# Changing a minibinder against a UrcA family protein

The target is a UrcA family protein from Oceanicaulis.

Target sequence: MTALKTLFAAAVVACVCSTASHAQTFNFEYDRWMLSSPEGRSAVLDRLANRVESYCKVHEARGLWEVRIARDCQVRTTGQVLERMNDPRVYALHQERVRLQQVTERT

Starting binder sequence: DFVERYEAAFENEEHQEEKVEEARAAGDDAALRAIIIELVQAYLDRKQAGADPATLDKLRDFIQRLQALLA

Computed backbone of the complex, before any changes:
């Protein structure tokens, strides 16, 4: 009885801890009223890009591996914020910026 | 510290109002859009710094008035 309760409690705690262990905290603050205009959407995305660069340590990367890790971090972190914003106008603006960046890199 | 904060806030607000008046007089919508973008950044900076709701409300109202000029 005691061993069975201990095993069950450990399993429940492990599940909760696993969920908590995977929580990632990149906090990005904005107000929804800002998204109602093109200027507000632009300002929010500019700020997001700067915050993600700092969070992903883009300017501290010192080799091809670190650059790749930082780039993957930027793509993932930006995508998570855009998904939480759930605003198709912001997403469309972001995709246009990515398209323009890819064109610049090819030329 | 207080003098530096006061001067930055005062100069920023007065400077932005002057830039808005110049852009309105010239009919320069691109300049107005750039000013609005800068003001949204300033709003978020002040909110992150813990500005009180009344200060943020005044800045929001100013930004929204400028957006109406572009309508």
């Amino acid at each position: 009885m005691t061993a069975l309760k201990t095993l069950f409690a450990a399993a429940v705690v492990a599940c909760v801890c696993s969920t908590a262990s995977h929580a990632q905290t990149f906090n990005f603050e904005y107000d929804r009223w800002m998204l109602s205009s093109p200027e507000g959407r632009s300002a929010v995305l500019d700020r997001l890009a700067n915050r993600v660069e700092s969070y992903c340590k883009v300017h501290e990367a010192r080799g091809l591996w670190e650059v790749r890790i930082a780039r993957d971090c930027q793509v993932r972190t930006t995508g998570q914020v855009l998904e939480r914003m759930n605003d198709p106008r912001v997403y469309a603006l972001h995709q246009e910026r990515v398209r323009l960046q890819q064109v610049t890199e090819r030329t | 510290d207080f003098v530096e904060r006061y001067e930055a806030a005062f100069e920023n607000e007065e400077h932005q109002e002057e830039k808005v008046e110049e852009a309105r007089a010239a009919g320069d919508d691109a300049a107005l859009r750039a000013i609005i973008i800068e003001l949204v950044q300033a709003y978020l900076d002040r909110k992150q710094a813990g500005a009180d709701p009344a200060t943020l409300d005044k800045l929001r109202d100013f930004i929204q008035r400028l957006q109406a000029l572009l309508a």

All structures and outcomes described here are computed predictions, not laboratory measurements.

## 1. L44E

The change L44E, in the binder's third helix, gives a far lower predicted affinity than the starting design, our initial reference. L44 rests against target M34 and R47, and the mutant cannot be placed on the target with confidence. A likely reason is that a charged carboxylate is costly to bury where leucine supplied a nonpolar surface.

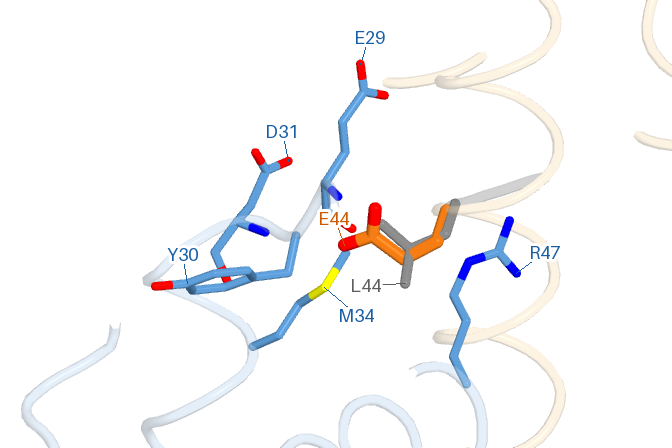
L44E overlaid on the reference pose, with the old side chain gray, the new one orange, and target E29, Y30, D31, M34 and R47 blue. The close-ups each come from a single predicted structure, whose polar contacts are dashed; the text follows the consensus of the predictions, so the two can differ.

## 2. Q48E

One turn along helix 3, Q48E is predicted to boost binding. Glutamine forms a hydrogen bond with target R47, whereas glutamate forms salt bridges with both R47 and R51. It keeps nearly the same shape and adds a negative charge, which appears to suit these arginines. This mutant becomes the reference.

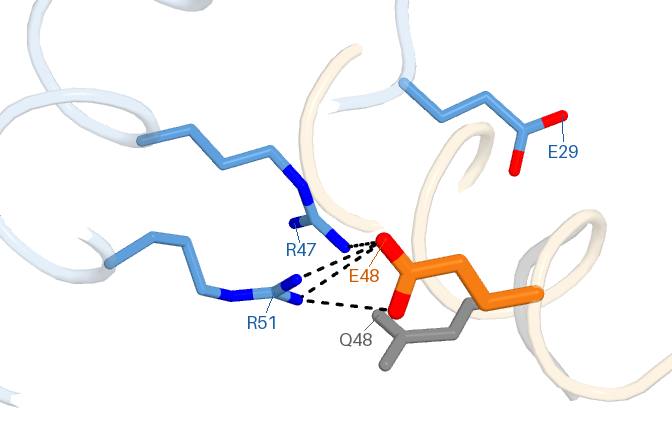
Q48E with target E29, R47 and R51.

## 3. Y43H

Y43H, in helix 3, leaves predicted affinity about the same. Histidine keeps tyrosine's contacts with target W33 and M34 but loses its hydrogen bond to target D31, against which binder K47 now packs. A smaller ring seems adequate in this setting, though the reference retains Y43.

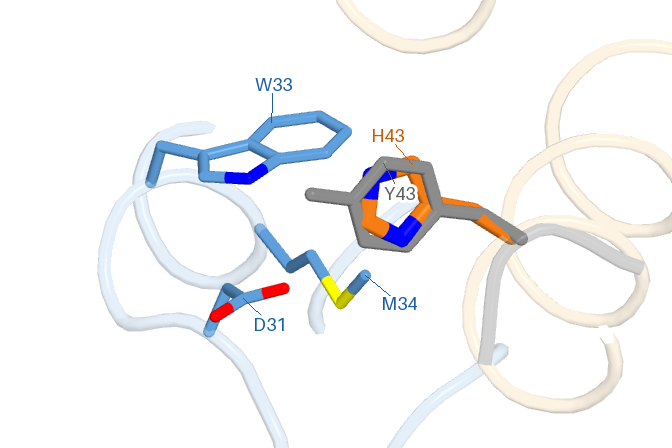
Y43H beside target D31, W33 and M34.

## 4. D45W

The predicted effect of D45W, in helix 3, is strongly negative. Aspartate forms a salt bridge with target R47, which tryptophan only grazes, and binder Q41 also loses its hydrogen bond to that arginine. A large ring appears to be a poor substitute for these polar interactions.

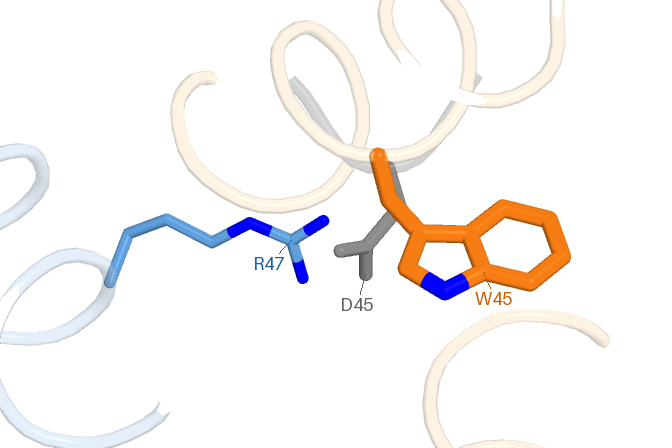
D45W and target R47, with the reference binder overlaid on the mutant's pose.

## 5. R60N and Q64D

Together, R60N and Q64D in helix 4 are predicted to diminish binding greatly. Both original side chains lie against target W33, and the mutant has no reliable bound arrangement. Shorter polar residues may cover the tryptophan ring poorly, but the two changes cannot be judged separately.

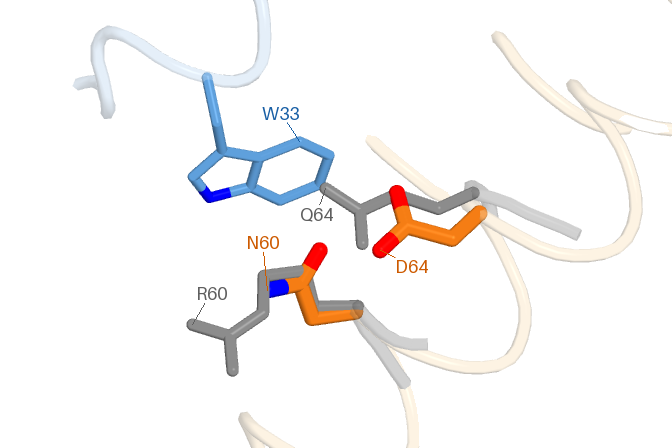
R60N and Q64D near target W33, with the mutant overlaid on the reference pose.

## 6. I36H

Predicted affinity is lower with I36H, in helix 3. Either residue touches target E39, while binder Q67 switches its hydrogen bond from target S37 to S36. The rigid histidine ring may fit awkwardly here, although the contacts offer no firm explanation.

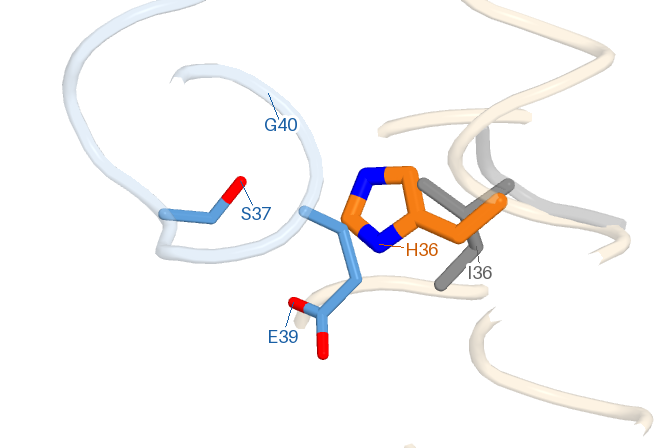
I36H with target S37, E39 and G40.

## 7. L44Y

L44Y has a strongly negative predicted effect. Leucine fits against target M34 and R47, but with tyrosine no dependable placement of the binder emerges. The broad ring and its hydroxyl may be hard to accommodate in a site suited to an aliphatic chain.

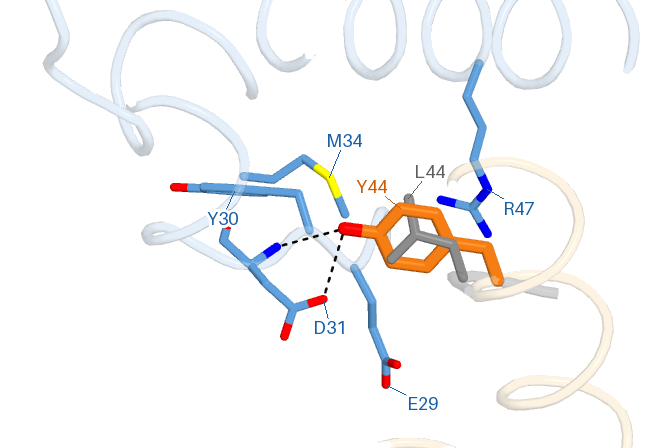
L44Y among target E29, Y30, D31, M34 and R47.

## 8. I36A

With I36A, predicted affinity is higher. Alanine still touches target E39, and neighboring binder I37 gains contact with target S42. Removing bulk plausibly lets this part of helix 3 settle more comfortably on the target. The new reference carries I36A and Q48E.

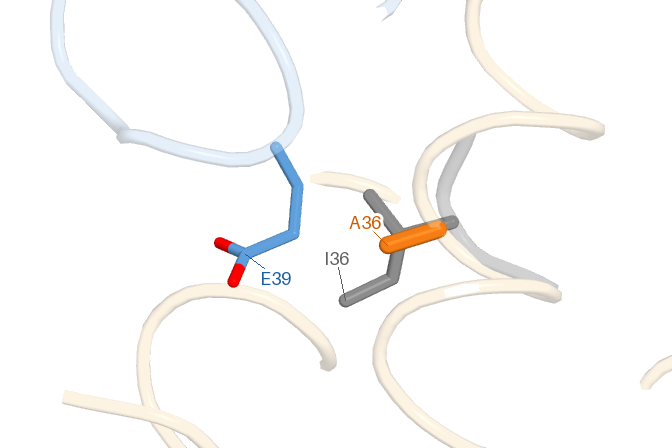
I36A next to target E39.

## 9. I63M and Q67S

The helix 4 pair I63M and Q67S is predicted to diminish binding. Methionine preserves the contact with target W33, but serine scarcely reaches target S37, where glutamine both packed and formed a hydrogen bond. Binder R33 also loses its salt bridge to target E39, and binder Q64 its contact with target W33. These losses could explain the result, without singling out either change.

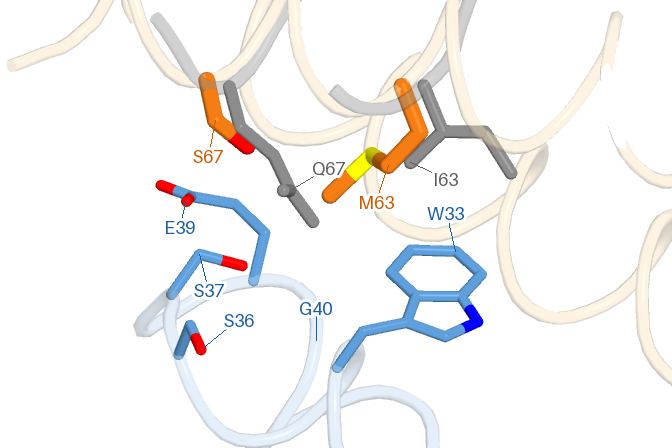
I63M and Q67S with target W33, S36, S37, E39 and G40.

## 10. Y43H

Made in a reference that now includes I36A, Y43H gives lower predicted affinity. Tyrosine engages target D31, W33 and M34, but this time histidine holds no lasting contact. The binder shifts: its A36 and I37 meet target W33, while its R33 and A36 leave target E39. As comparison with mutant 3 shows, a change tolerated in one sequence can be costly in a close relative.

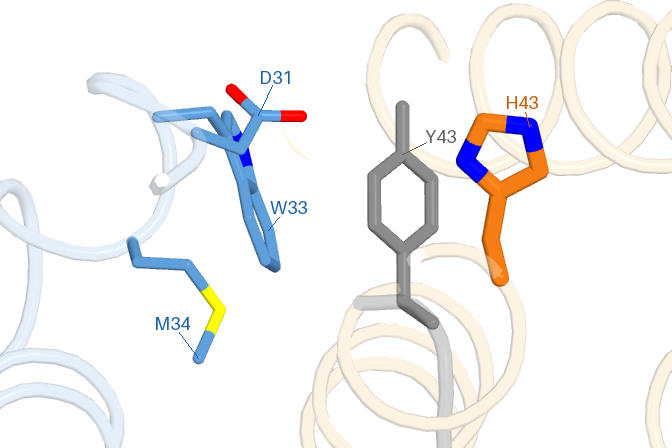
Y43H with target D31, W33 and M34.

## 11. L44Y and I63V

Combining L44Y in helix 3 with I63V in helix 4 makes predicted affinity far lower. Tyrosine keeps contact with target R47 but trades M34 for E29, Y30 and D31. The shorter valine loses hold of target W33, and the binder shifts, pulling its R33 and A36 off target E39. Given mutant 7, L44Y may be enough to explain the drop, and the share due to I63V is unknown.

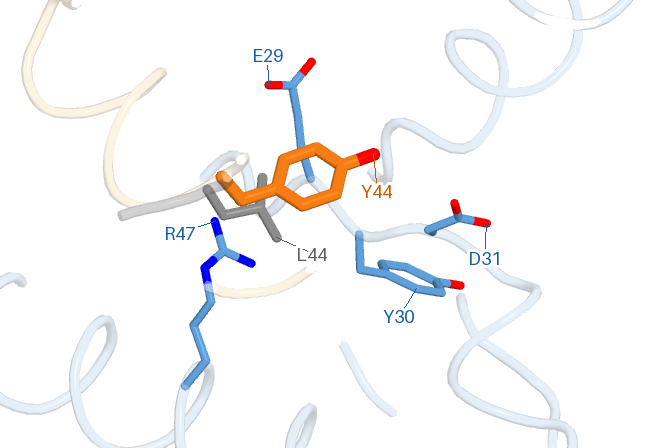
L44Y with target E29, Y30, D31 and R47, the reference binder overlaid on the mutant's pose.

## 12. D45L

D45L is predicted to diminish binding sharply. Leucine touches target R47 but cannot replace the salt bridge, and binder Q41 loses its hydrogen bonds to target R47 and the A43 backbone. New contacts elsewhere, including a Q41 hydrogen bond to target D46, do not compensate. Alongside D45W, this suggests that aspartate both pairs with the arginine and helps position it for Q41.

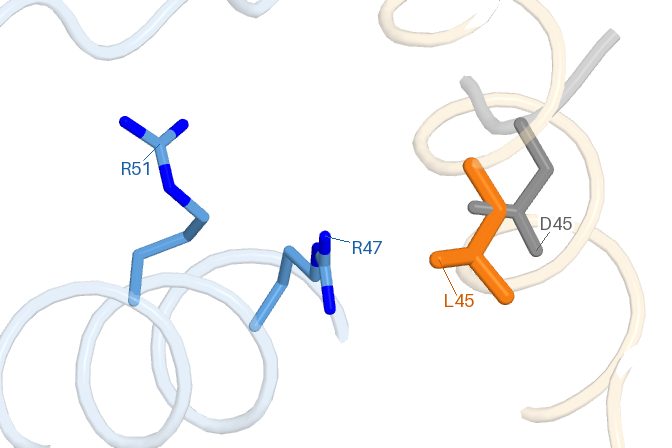
D45L facing target R47 and R51.

## 13. I37L and R60Q

Predicted affinity is much lower for I37L in helix 3 together with R60Q in helix 4. Isoleucine sits against target E39, S42 and A43, which leucine merely brushes, while glutamine at 60 keeps the contact with target W33. Binder Q41 again loses its hydrogen bond to target R47. That loss may matter, but neither change is tested alone.

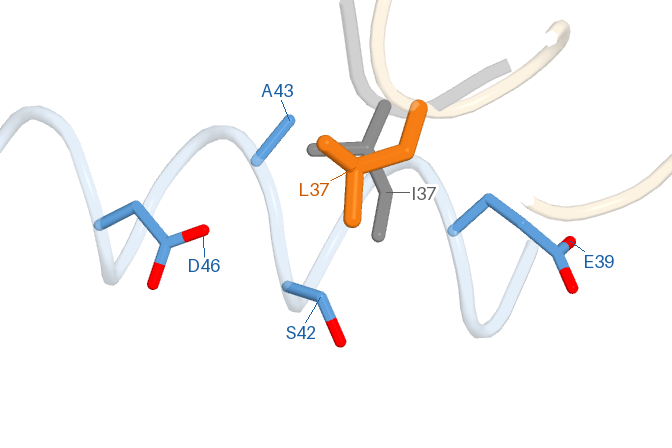
I37L with target E39, S42, A43 and D46.

## 14. Q64M

The predicted effect of Q64M, in helix 4, is neutral. Methionine lies against target W33 just as glutamine does, suggesting that reach matters more here than a polar tip. The reference keeps Q64.

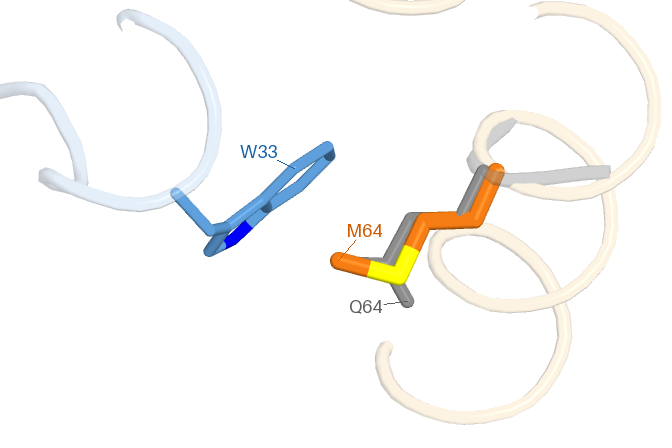
Q64M beside target W33.

## 15. R33E

Reversing a helix 3 charge with R33E has a negative predicted effect. Arginine forms a salt bridge with target E39. Glutamate stays in contact but puts two negative charges close together, probably turning attraction into repulsion.

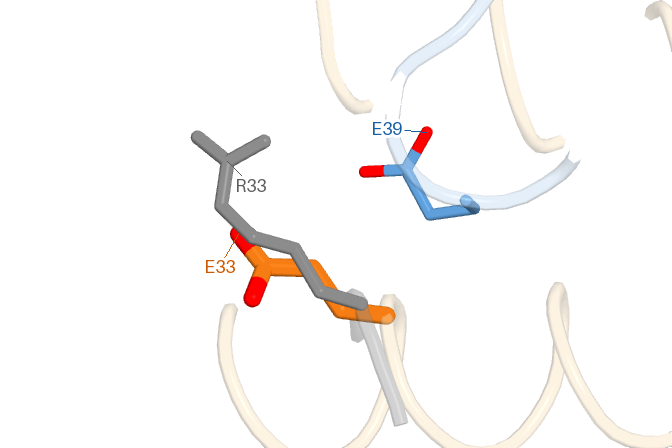
R33E opposite target E39.

## 16. L44M and Q67L

L44M in helix 3 and Q67L in helix 4 are jointly predicted to boost binding. Methionine retains target M34 and R47 and also reaches target V44. Leucine at 67 gives up the hydrogen bond to target S37 but rests against both S37 and E39. The binder shifts, and its Y43 loses the hydrogen bond to target D31.

Better packing may outweigh the lost bonds, with flexible methionine fitting where tyrosine could not, though neither change can take the credit alone. Both enter the reference.

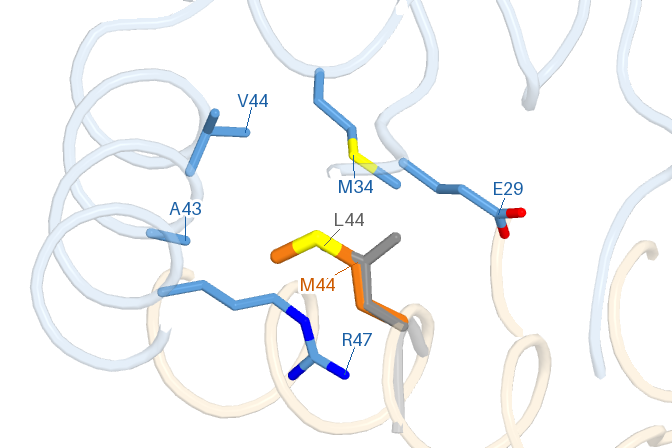
L44M with target E29, M34, A43, V44 and R47, the previous binder overlaid on the mutant's pose.

## 17. I37R

Predicted affinity is essentially unchanged by I37R. Arginine keeps contact with target E39 but not S42 or A43, and as the binder shifts, its L70 leaves E39. A positive charge near that glutamate might offset the lost packing, although no salt bridge appears. The reference retains I37.

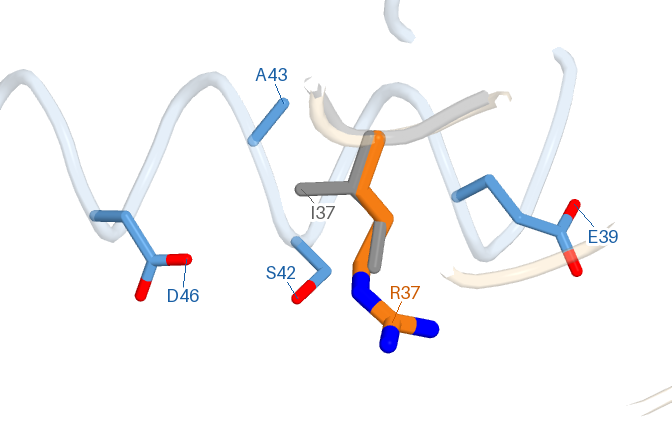
I37R near target E39, S42, A43 and D46.

## 18. A36I

Restoring the original residue with A36I gives lower predicted affinity. Both side chains touch target E39, but the binder shifts: its Y43 regains the hydrogen bond to target D31, while its Q64 leaves target W33. Together with mutants 6 and 8, this points to a preference for a small residue at 36.

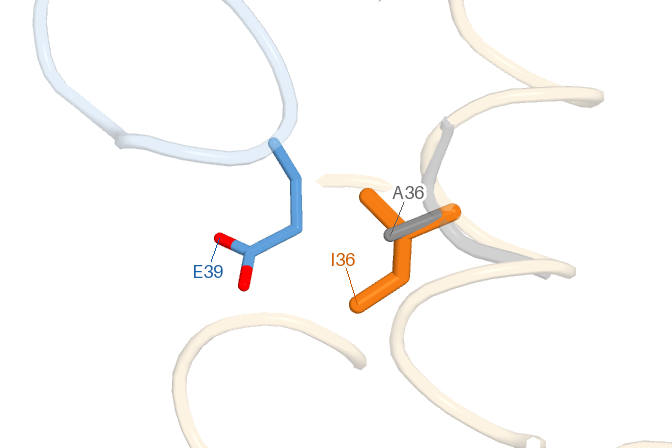
A36I next to target E39.

## What the predictions favor

The best design is mutant 16, which carries I36A, L44M, Q48E and Q67L. Its predicted affinity is far higher than that of the starting binder, and its interface is modelled with confidence.

Final binder sequence: DFVERYEAAFENEEHQEEKVEEARAAGDDAALRAIAIELVQAYMDRKEAGADPATLDKLRDFIQRLLALLA

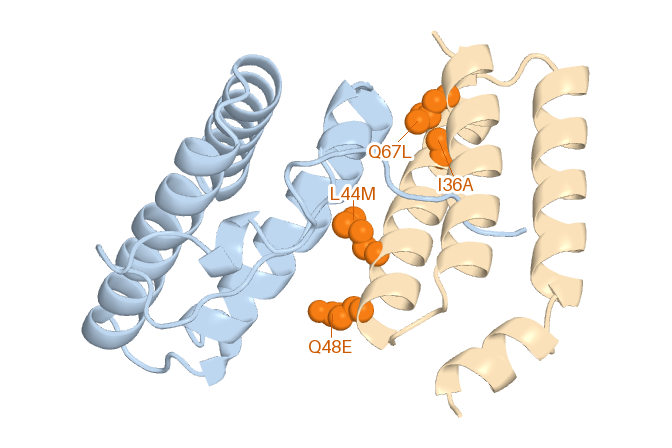
The final complex, with the target pale blue, the binder pale orange, and side chains that differ from the start as orange spheres.

The predictions favor matching the target's charges along binder helix 3. Acidic D45 and E48 face target R47, with E48 also reaching R51, while basic R33 and K47 pair with target E39 and D31, respectively. Binder Q41 adds hydrogen bonds to target R47 and the A43 backbone, and loss of its R47 bond repeatedly accompanies large drops in predicted affinity.

Between these charges, the favored binder has a small residue at 36 and a nonpolar, nonaromatic one at 44. Its I37 and V40 cover target A43, and its Y43 covers target W33 and M34 more dependably than histidine does. On helix 4, R60, I63 and Q64 appear to need enough length to reach target W33, and leucine at 67 is favored in combination with methionine at 44.

The predictions argue against bulk at binder position 36, glutamate or tyrosine at 44, hydrophobic replacements for D45, an acid at 33, and shortening both 60 and 64 to small polar residues.